Researcher: The target is a plasmid stabilization system protein from Pseudomonadota.

Target sequence: MLIELKWTSKALSDLARLYEFLAPVNKPATAKAVQTLTKAPTILLTNPRIGEQLFQFEPREVRRILVGEYEVRYEIQDSVIYVLRLWHTREDR

Starting minibinder: MSEKEKEIARIFLRSLRLLKKLVESSEDPKKFEEAKQELRDYLPSVAPEGADEMVDFVAENVTGGTITLKAIIAFFDFVIKIIQ

In silico complex, binder last:
């Protein structure tokens, strides 16, 4: 069974927000953070359920993983993983 | 931030906004073609080499309000290379 991974438009909006927050302070770190965040969900292709399940979303299977100082929220539906949201771990949600 | 760093941030954010618009419009063929044209108009202005191919690749990887992992990686690797 093939697993696909896709990003939602909301996750793209989160990425823009994170870039706007970091870029004025540290441009090299911001570029690296963007590369890390765009590539980090690749681990989910080999281990989709590595993240902690967020049961408040049931019956949707929504999980989260920590990548460095960032949290990635994702959903598993059929054979597809959807990146839903991104946050810095120090953000209020 | 220096003036160069400010311009780099504008390019990145404009590119990301245009990509998001493309993804959001994927289920409306008229809006999708308009968003694709906006991206095709903009990207060559900052990096003429490879821009048309990148727009085509990204557009082929957008369906149902989402974009594939491989396309988002390729897009941001392309944009980051322009500004470095």
């Amino acid at each position: 069974m093939l697993i696909e991974l896709k990003w939602t438009s909301k996750a793209l909006s989160d990425l823009a927000r994170l870039y706007e927050f970091l870029a004025p302070v540290n441009k090299p770190a911001t570029a690296k953070a963007v590369q890390t965040l765009t590539k980090a969900p690749t681990i989910l292709l080999t281990n989709p359920r590595i993240g902690e399940q967020l049961f408040q979303f049931e019956p949707r299977e929504v999980r989260r993983i920590l990548v460095g100082e960032y949290e990635v929220r994702y959903e598993i539906q059929d054979s597809v993983i959807y990146v839903l949201r991104l946050w810095h771990t120090r953000e209020d949600r | 931030m220096s003036e160069k760093e400010k311009e780099i941030a504008r390019i990145f954010l404009r590119s990301l906004r245009l990509l998001k618009k493309l993804v959001e419009s994927s289920e409306d063929p008229k809006k999708f073609e308009e968003a694709k044209q906006e991206l095709r108009d903009y990207l060559p202005s900052v990096a003429p080499e490879g821009a048309d191919e990148m727009v085509d690749f990204v557009a082929e990887n957008v369906t149902g309000g989402t974009i594939t992992l491989k396309a988002i990686i390729a897009f941001f690797d392309f944009v980051i290379k322009i500004i470095q």

Modeller: All structures and outcomes here are computed predictions, and no binding has been measured.

Researcher: What happens with Ile67→Trp + Ile83→Tyr in the binder?

Modeller: Ile67, on the binder's strand, rests against target Trp7 and shares a backbone hydrogen bond with it. Ile83 has no lasting target contact. The pair is predicted to be severely damaging, so the starting sequence remains the working design. The candidate cannot be placed reliably on the target. Tryptophan may crowd the strand pairing, but there are no contacts to confirm that.

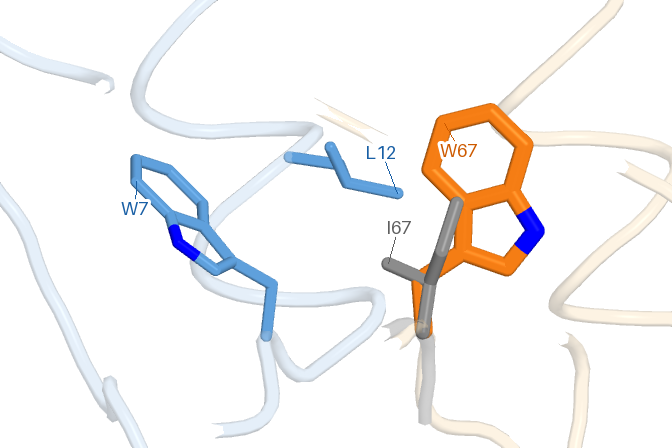
Ile67→Trp beside target Trp7 and Leu12, with the old side chain gray, the new one orange and target residues blue. Throughout, dashed lines are the polar contacts of just the one model drawn; the text follows the consensus of the predictions, so the two can differ.

Researcher: And Leu69→Ala + Ile72→Leu?

Modeller: Both sit in binder helix 4. Leu69 touches target Leu5 and Thr42, with a backbone hydrogen bond to Leu5, while Ile72 meets target Trp7 and Leu12. The result is a large predicted gain, and this becomes the working design. Ala69 keeps both interactions with Leu5 but leaves Thr42. Leu72 adds target Thr38, as does binder Ile73. The helix may settle better against the target, though neither substitution can be credited alone.

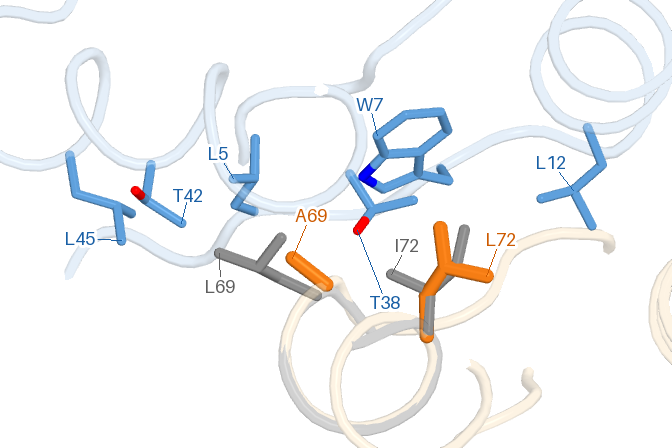
Leu69→Ala + Ile72→Leu among target Leu5, Trp7, Leu12, Thr38 and Thr42.

Researcher: What about Leu19→Tyr + Leu72→Phe?

Modeller: Leu19, in binder helix 1, grazes target Leu12, and Leu72 lies against target Trp7, Leu12 and Thr38. Predicted binding is much weaker, so both leucines stay. Tyr19 finds no steady partner. Phe72 additionally reaches target Leu15, but binder Ile73 loses Thr38, suggesting that the ring may wedge the helix away.

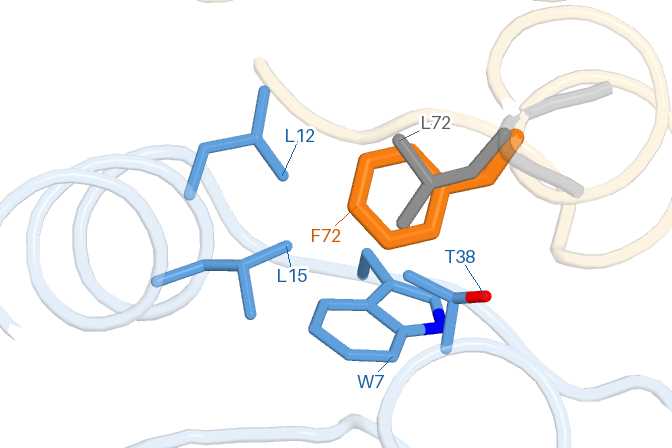
Leu72→Phe with target Trp7, Leu12, Leu15 and Thr38.

Researcher: How does Leu13→Met + Ile67→Phe fare?

Modeller: Leu13, in helix 1, contacts target Ala16, Tyr19 and Glu20, while Ile67 now holds target Trp7 only through the backbone. This is predicted to destabilize the complex and is dropped. Both positions keep their contacts, but binder Leu16 and Lys20 lose target Leu12, and binder Thr66 loses Trp7. The cost may lie in that neighbouring packing.

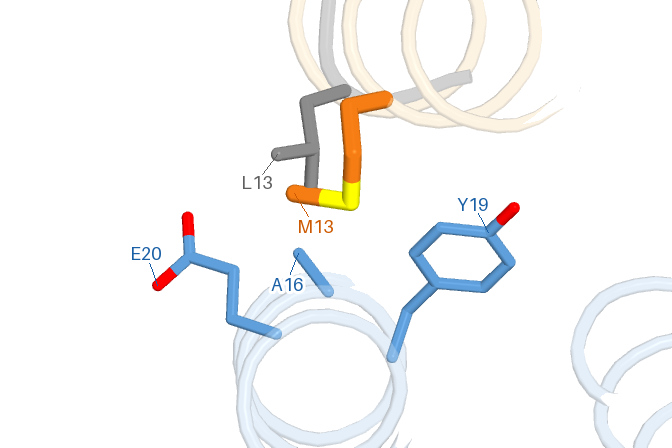
Leu13→Met with target Ala16, Tyr19 and Glu20.

Researcher: What does Lys20→Ala + Leu72→Lys do?

Modeller: Lys20, in helix 1, lies along target Ser9, Leu12 and Ser13, hydrogen bonding to the last. Leu72 occupies its site by target Trp7, Leu12 and Thr38. The predicted loss is large, and the working design stands. Ala20 retains only Leu12. Lys72 keeps its neighbours and hydrogen bonds to Thr38, which probably cannot repay placing a charge in such nonpolar surroundings.

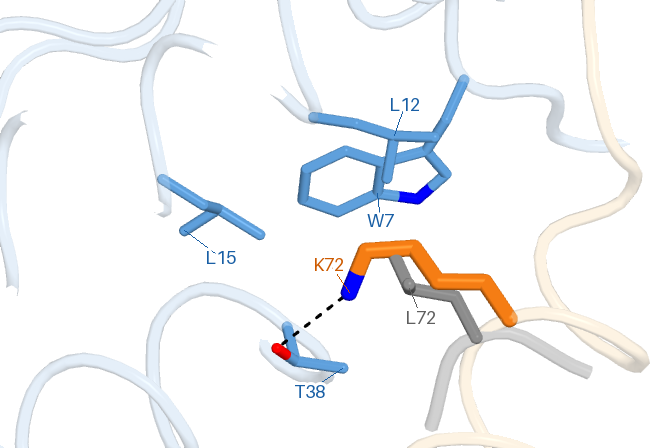
Leu72→Lys with target Trp7, Leu12, Leu15 and Thr38.

Researcher: And Glu5→Asp + Phe76→Gly?

Modeller: Glu5, in helix 1, touches target Lys27, and Phe76, in helix 4, touches target Leu15 and Thr38. The pair is predicted to be tolerated, but is not adopted. Asp5 shifts to target Pro28, and Gly76 just brushes target Gln35. The ring may contribute little, or new contacts may compensate, including a backbone hydrogen bond from binder Gly65 to target Ser9.

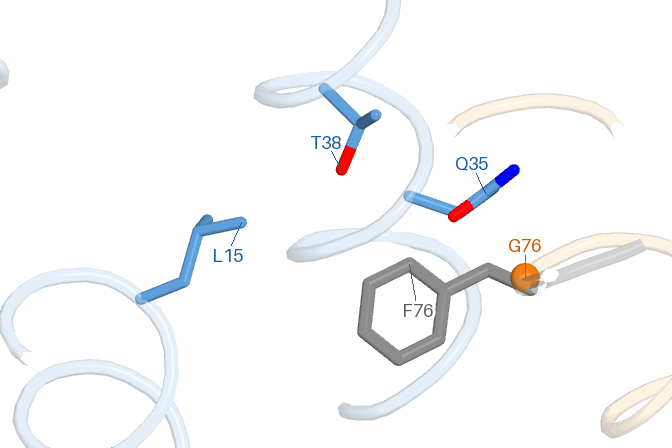
Phe76→Gly near target Leu15, Gln35 and Thr38.

Researcher: What of Thr63→Asn + Ile82→Val?

Modeller: Thr63, in a loop, skims target Lys6, while Ile82 in helix 4 has no regular target partner. Predicted binding is about the same, and neither is kept. Neither new residue engages the target steadily, so these positions seem peripheral.

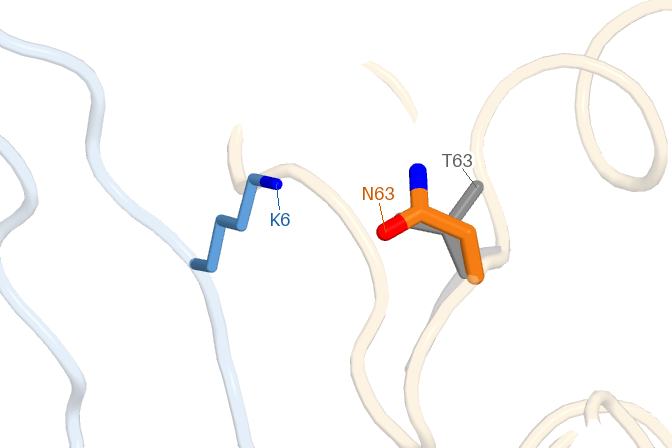
Thr63→Asn near target Lys6.

Researcher: How about Ile8→Ala + Lys20→Ile?

Modeller: Ile8, in helix 1, only grazes target Tyr19, and Lys20 still meets target Ser9, Leu12 and Ser13. This candidate is predicted to be advantageous and becomes the working design. Ala8 remains marginal. Ile20 lies against Leu12 and Ser13 without the hydrogen bond, and binder Arg17 gains a salt bridge to target Glu20. A branched nonpolar side chain plausibly suits the surface around Leu12, although Ala8 could share the credit.

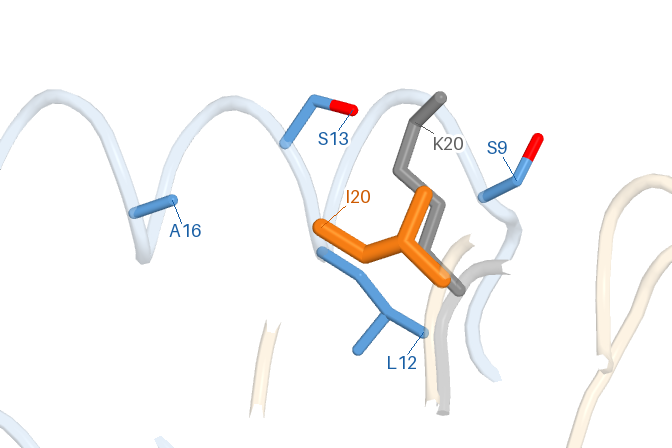
Lys20→Ile with target Ser9, Leu12, Ser13 and Ala16.

Researcher: What follows from Lys6→Met + Ile80→Val?

Modeller: Lys6, in helix 1, makes no sustained target contact, and Ile80, in helix 4, leans on target Gln35. The prediction is essentially unchanged, as is the working design. Met6 stays out of contact and Val80 still reaches Gln35, so the shorter side chain apparently suffices.

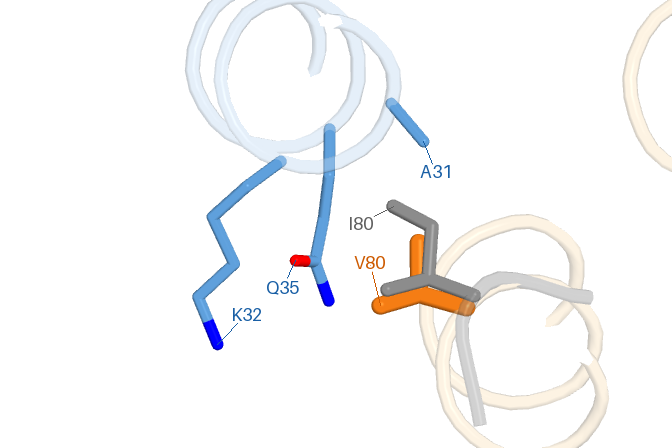
Ile80→Val near target Ala31, Lys32 and Gln35.

Researcher: And Met1→Tyr + Phe76→Asp?

Modeller: Met1, at the binder's tip, touches target Pro24, and Phe76 now covers target Leu15, Val34 and Thr38. There is no clear predicted gain or loss, so neither carries forward. Tyr1 adds target Ala23, while Asp76 trades the ring's packing for a hydrogen bond to Thr38. This site may be exposed enough to accommodate a charge.

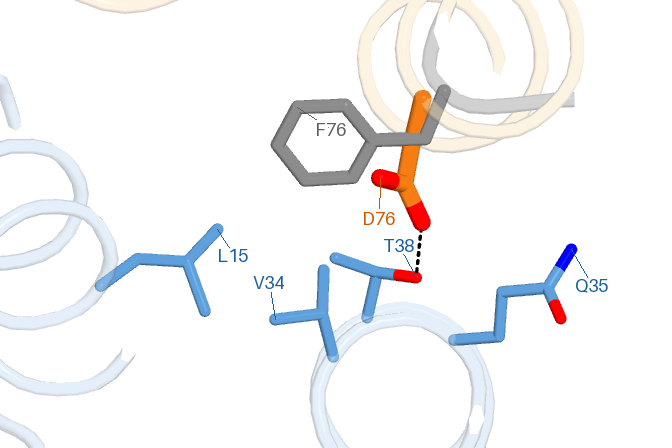
Phe76→Asp with target Leu15, Val34, Gln35 and Thr38.

Researcher: What about Arg17→Lys + Phe76→Leu?

Modeller: Arg17, in helix 1, pairs with target Glu20, and Phe76 has the same three partners. The substitutions are predicted to be tolerated, without displacing the working design. Lys17 preserves the salt bridge, and Leu76 keeps only target Thr38, again suggesting that the ring is dispensable.

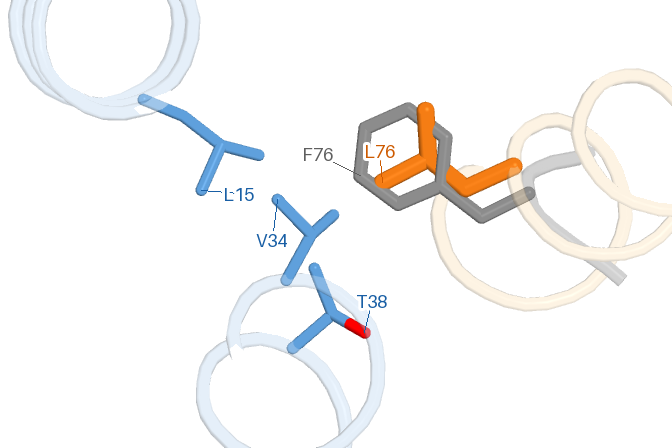
Phe76→Leu with target Leu15, Val34 and Thr38.

Researcher: How does Ala8→Gly + Glu24→Lys compare?

Modeller: Ala8 lightly touches target Tyr19, and Glu24, further along helix 1, rests on target Ser9. Predicted binding holds level, and the pair is set aside. Both contacts persist. Serine is uncharged, which may explain the indifference to charge reversal.

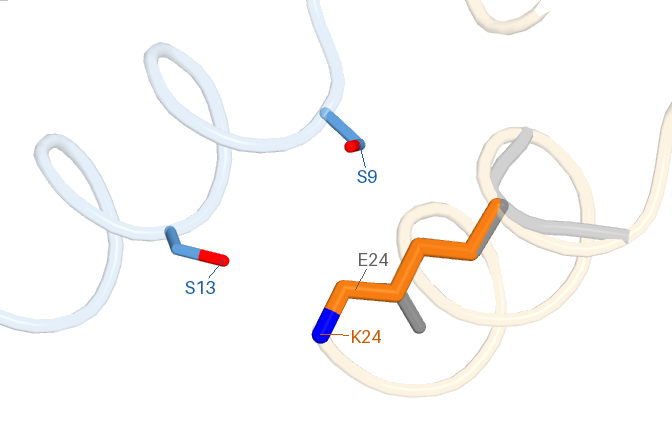
Glu24→Lys near target Ser9 and Ser13.

Researcher: And Ala9→Ser + Gly65→Ile?

Modeller: Binder Ala9, in helix 1, brushes target Tyr19, while Gly65, in a loop, skims target Trp7, Thr8 and Ser9. The predicted effect is neutral, and nothing is kept. The new serine grazes target Tyr19 and Ala23, and Ile65 makes a backbone hydrogen bond to target Ser9. That bond also appears with glycine in other neutral candidates, so it probably adds little.

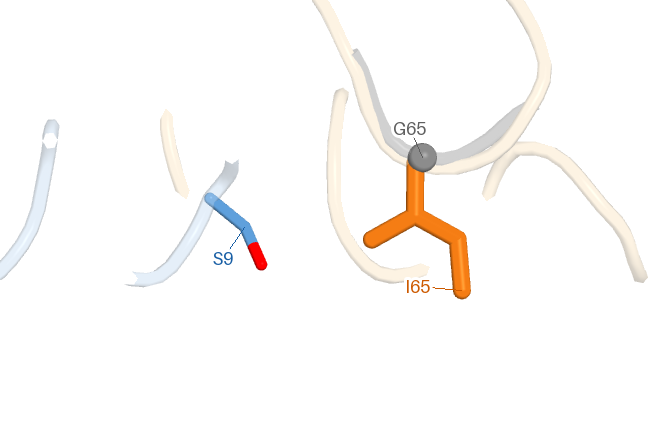
Gly65→Ile beside target Ser9.

Researcher: What happens with Ala8→Asp + Gly65→Ala?

Modeller: Both start with faint contacts, Ala8 to target Tyr19 and Gly65 to target Trp7, Thr8 and Ser9. The candidate is predicted to be tolerated and is not carried forward. Ala65 keeps the same light touch, while Asp8 forms a salt bridge with target Lys27. Water may compete for such a pairing at the interface rim.

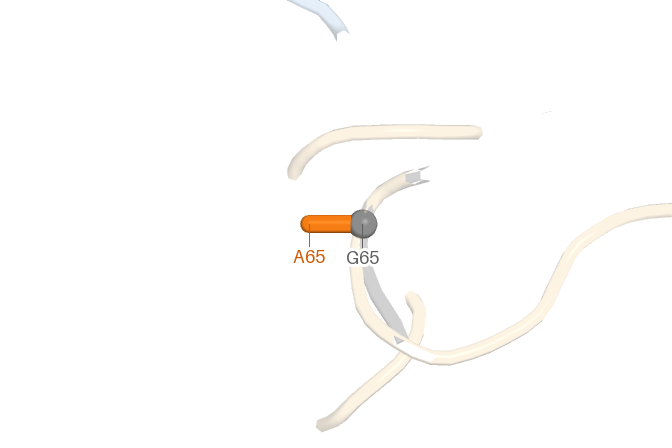
Gly65→Ala, with no target residue close enough to be drawn.

Researcher: What about Leu16→Val + Leu19→Trp?

Modeller: In helix 1, Leu16 sits against target Leu15 and Ala16, and Leu19 just reaches target Leu12. Predicted binding is weaker, so the leucines remain. Val16 only grazes Leu12 and Ala16. Trp19 presses on Leu12, but binder Thr66 loses target Trp7 and Thr8. Valine may be too short, and tryptophan may displace the strand.

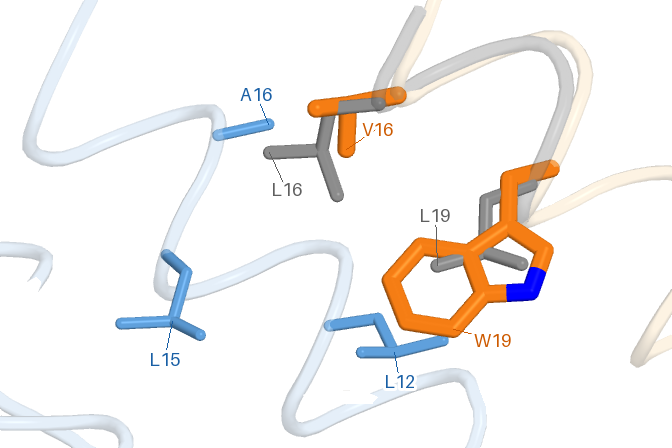
Leu16→Val + Leu19→Trp with target Leu12, Leu15 and Ala16.

Researcher: And Met1→Asp + Ile80→His?

Modeller: Met1 contacts target Pro24, and Ile80 contacts target Gln35. Predicted binding hardly moves, and the working design stays. Asp1 lets go of Pro24 while His80 keeps Gln35, suggesting that neither edge position is demanding.

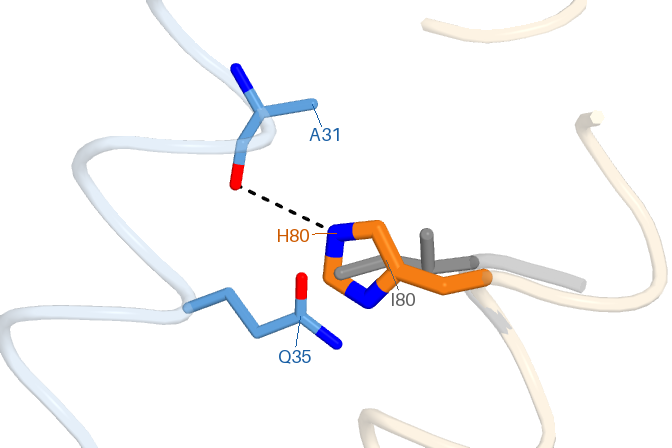
Ile80→His near target Ala31 and Gln35.

Researcher: Which design is best overall?

Modeller: The one carrying Ile8→Ala + Lys20→Ile + Leu69→Ala + Ile72→Leu. Its interface is modelled with confidence, and its predicted binding is much stronger than that of the starting design.

Final sequence: MSEKEKEAARIFLRSLRLLIKLVESSEDPKKFEEAKQELRDYLPSVAPEGADEMVDFVAENVTGGTITAKALIAFFDFVIKIIQ

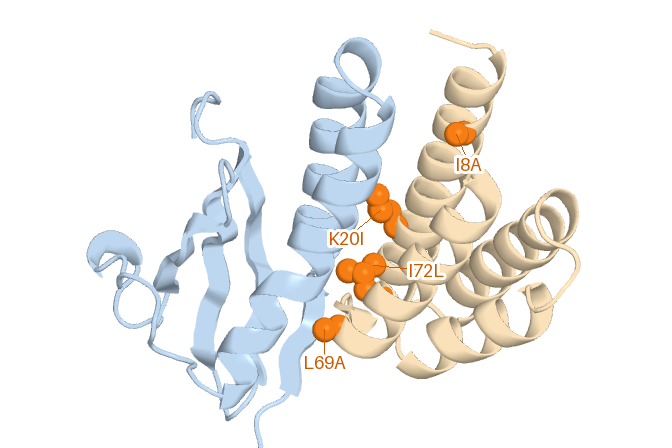
The final complex, with the target pale blue, the binder pale orange and side chains that differ from the start as orange spheres.

Researcher: What does this target want from a binder?

Modeller: The predictions favor medium-sized aliphatic side chains around target Trp7 and Leu12, with leucine at binder position 72 and isoleucine at 20. They favor a small residue at 69, with backbone hydrogen bonds from binder Ala69 and Ile67 to target Leu5 and Trp7, supported by binder Thr66. Binder Phe12, Leu13 and Leu16 cover the target helix from Leu15 to Glu20. Binder Arg17 and Asp77 pair with target Glu20 and Lys39, though the value of those salt bridges is not isolated.

Binder positions 1, 8, 24, 65, 76 and 80 accept varied side chains, and extra polar contacts there bring no clear predicted gain. The features to avoid are aromatic bulk at 19, 67 or 72, a positive charge at 72 and a shorter side chain at 16, each inferred from paired substitutions.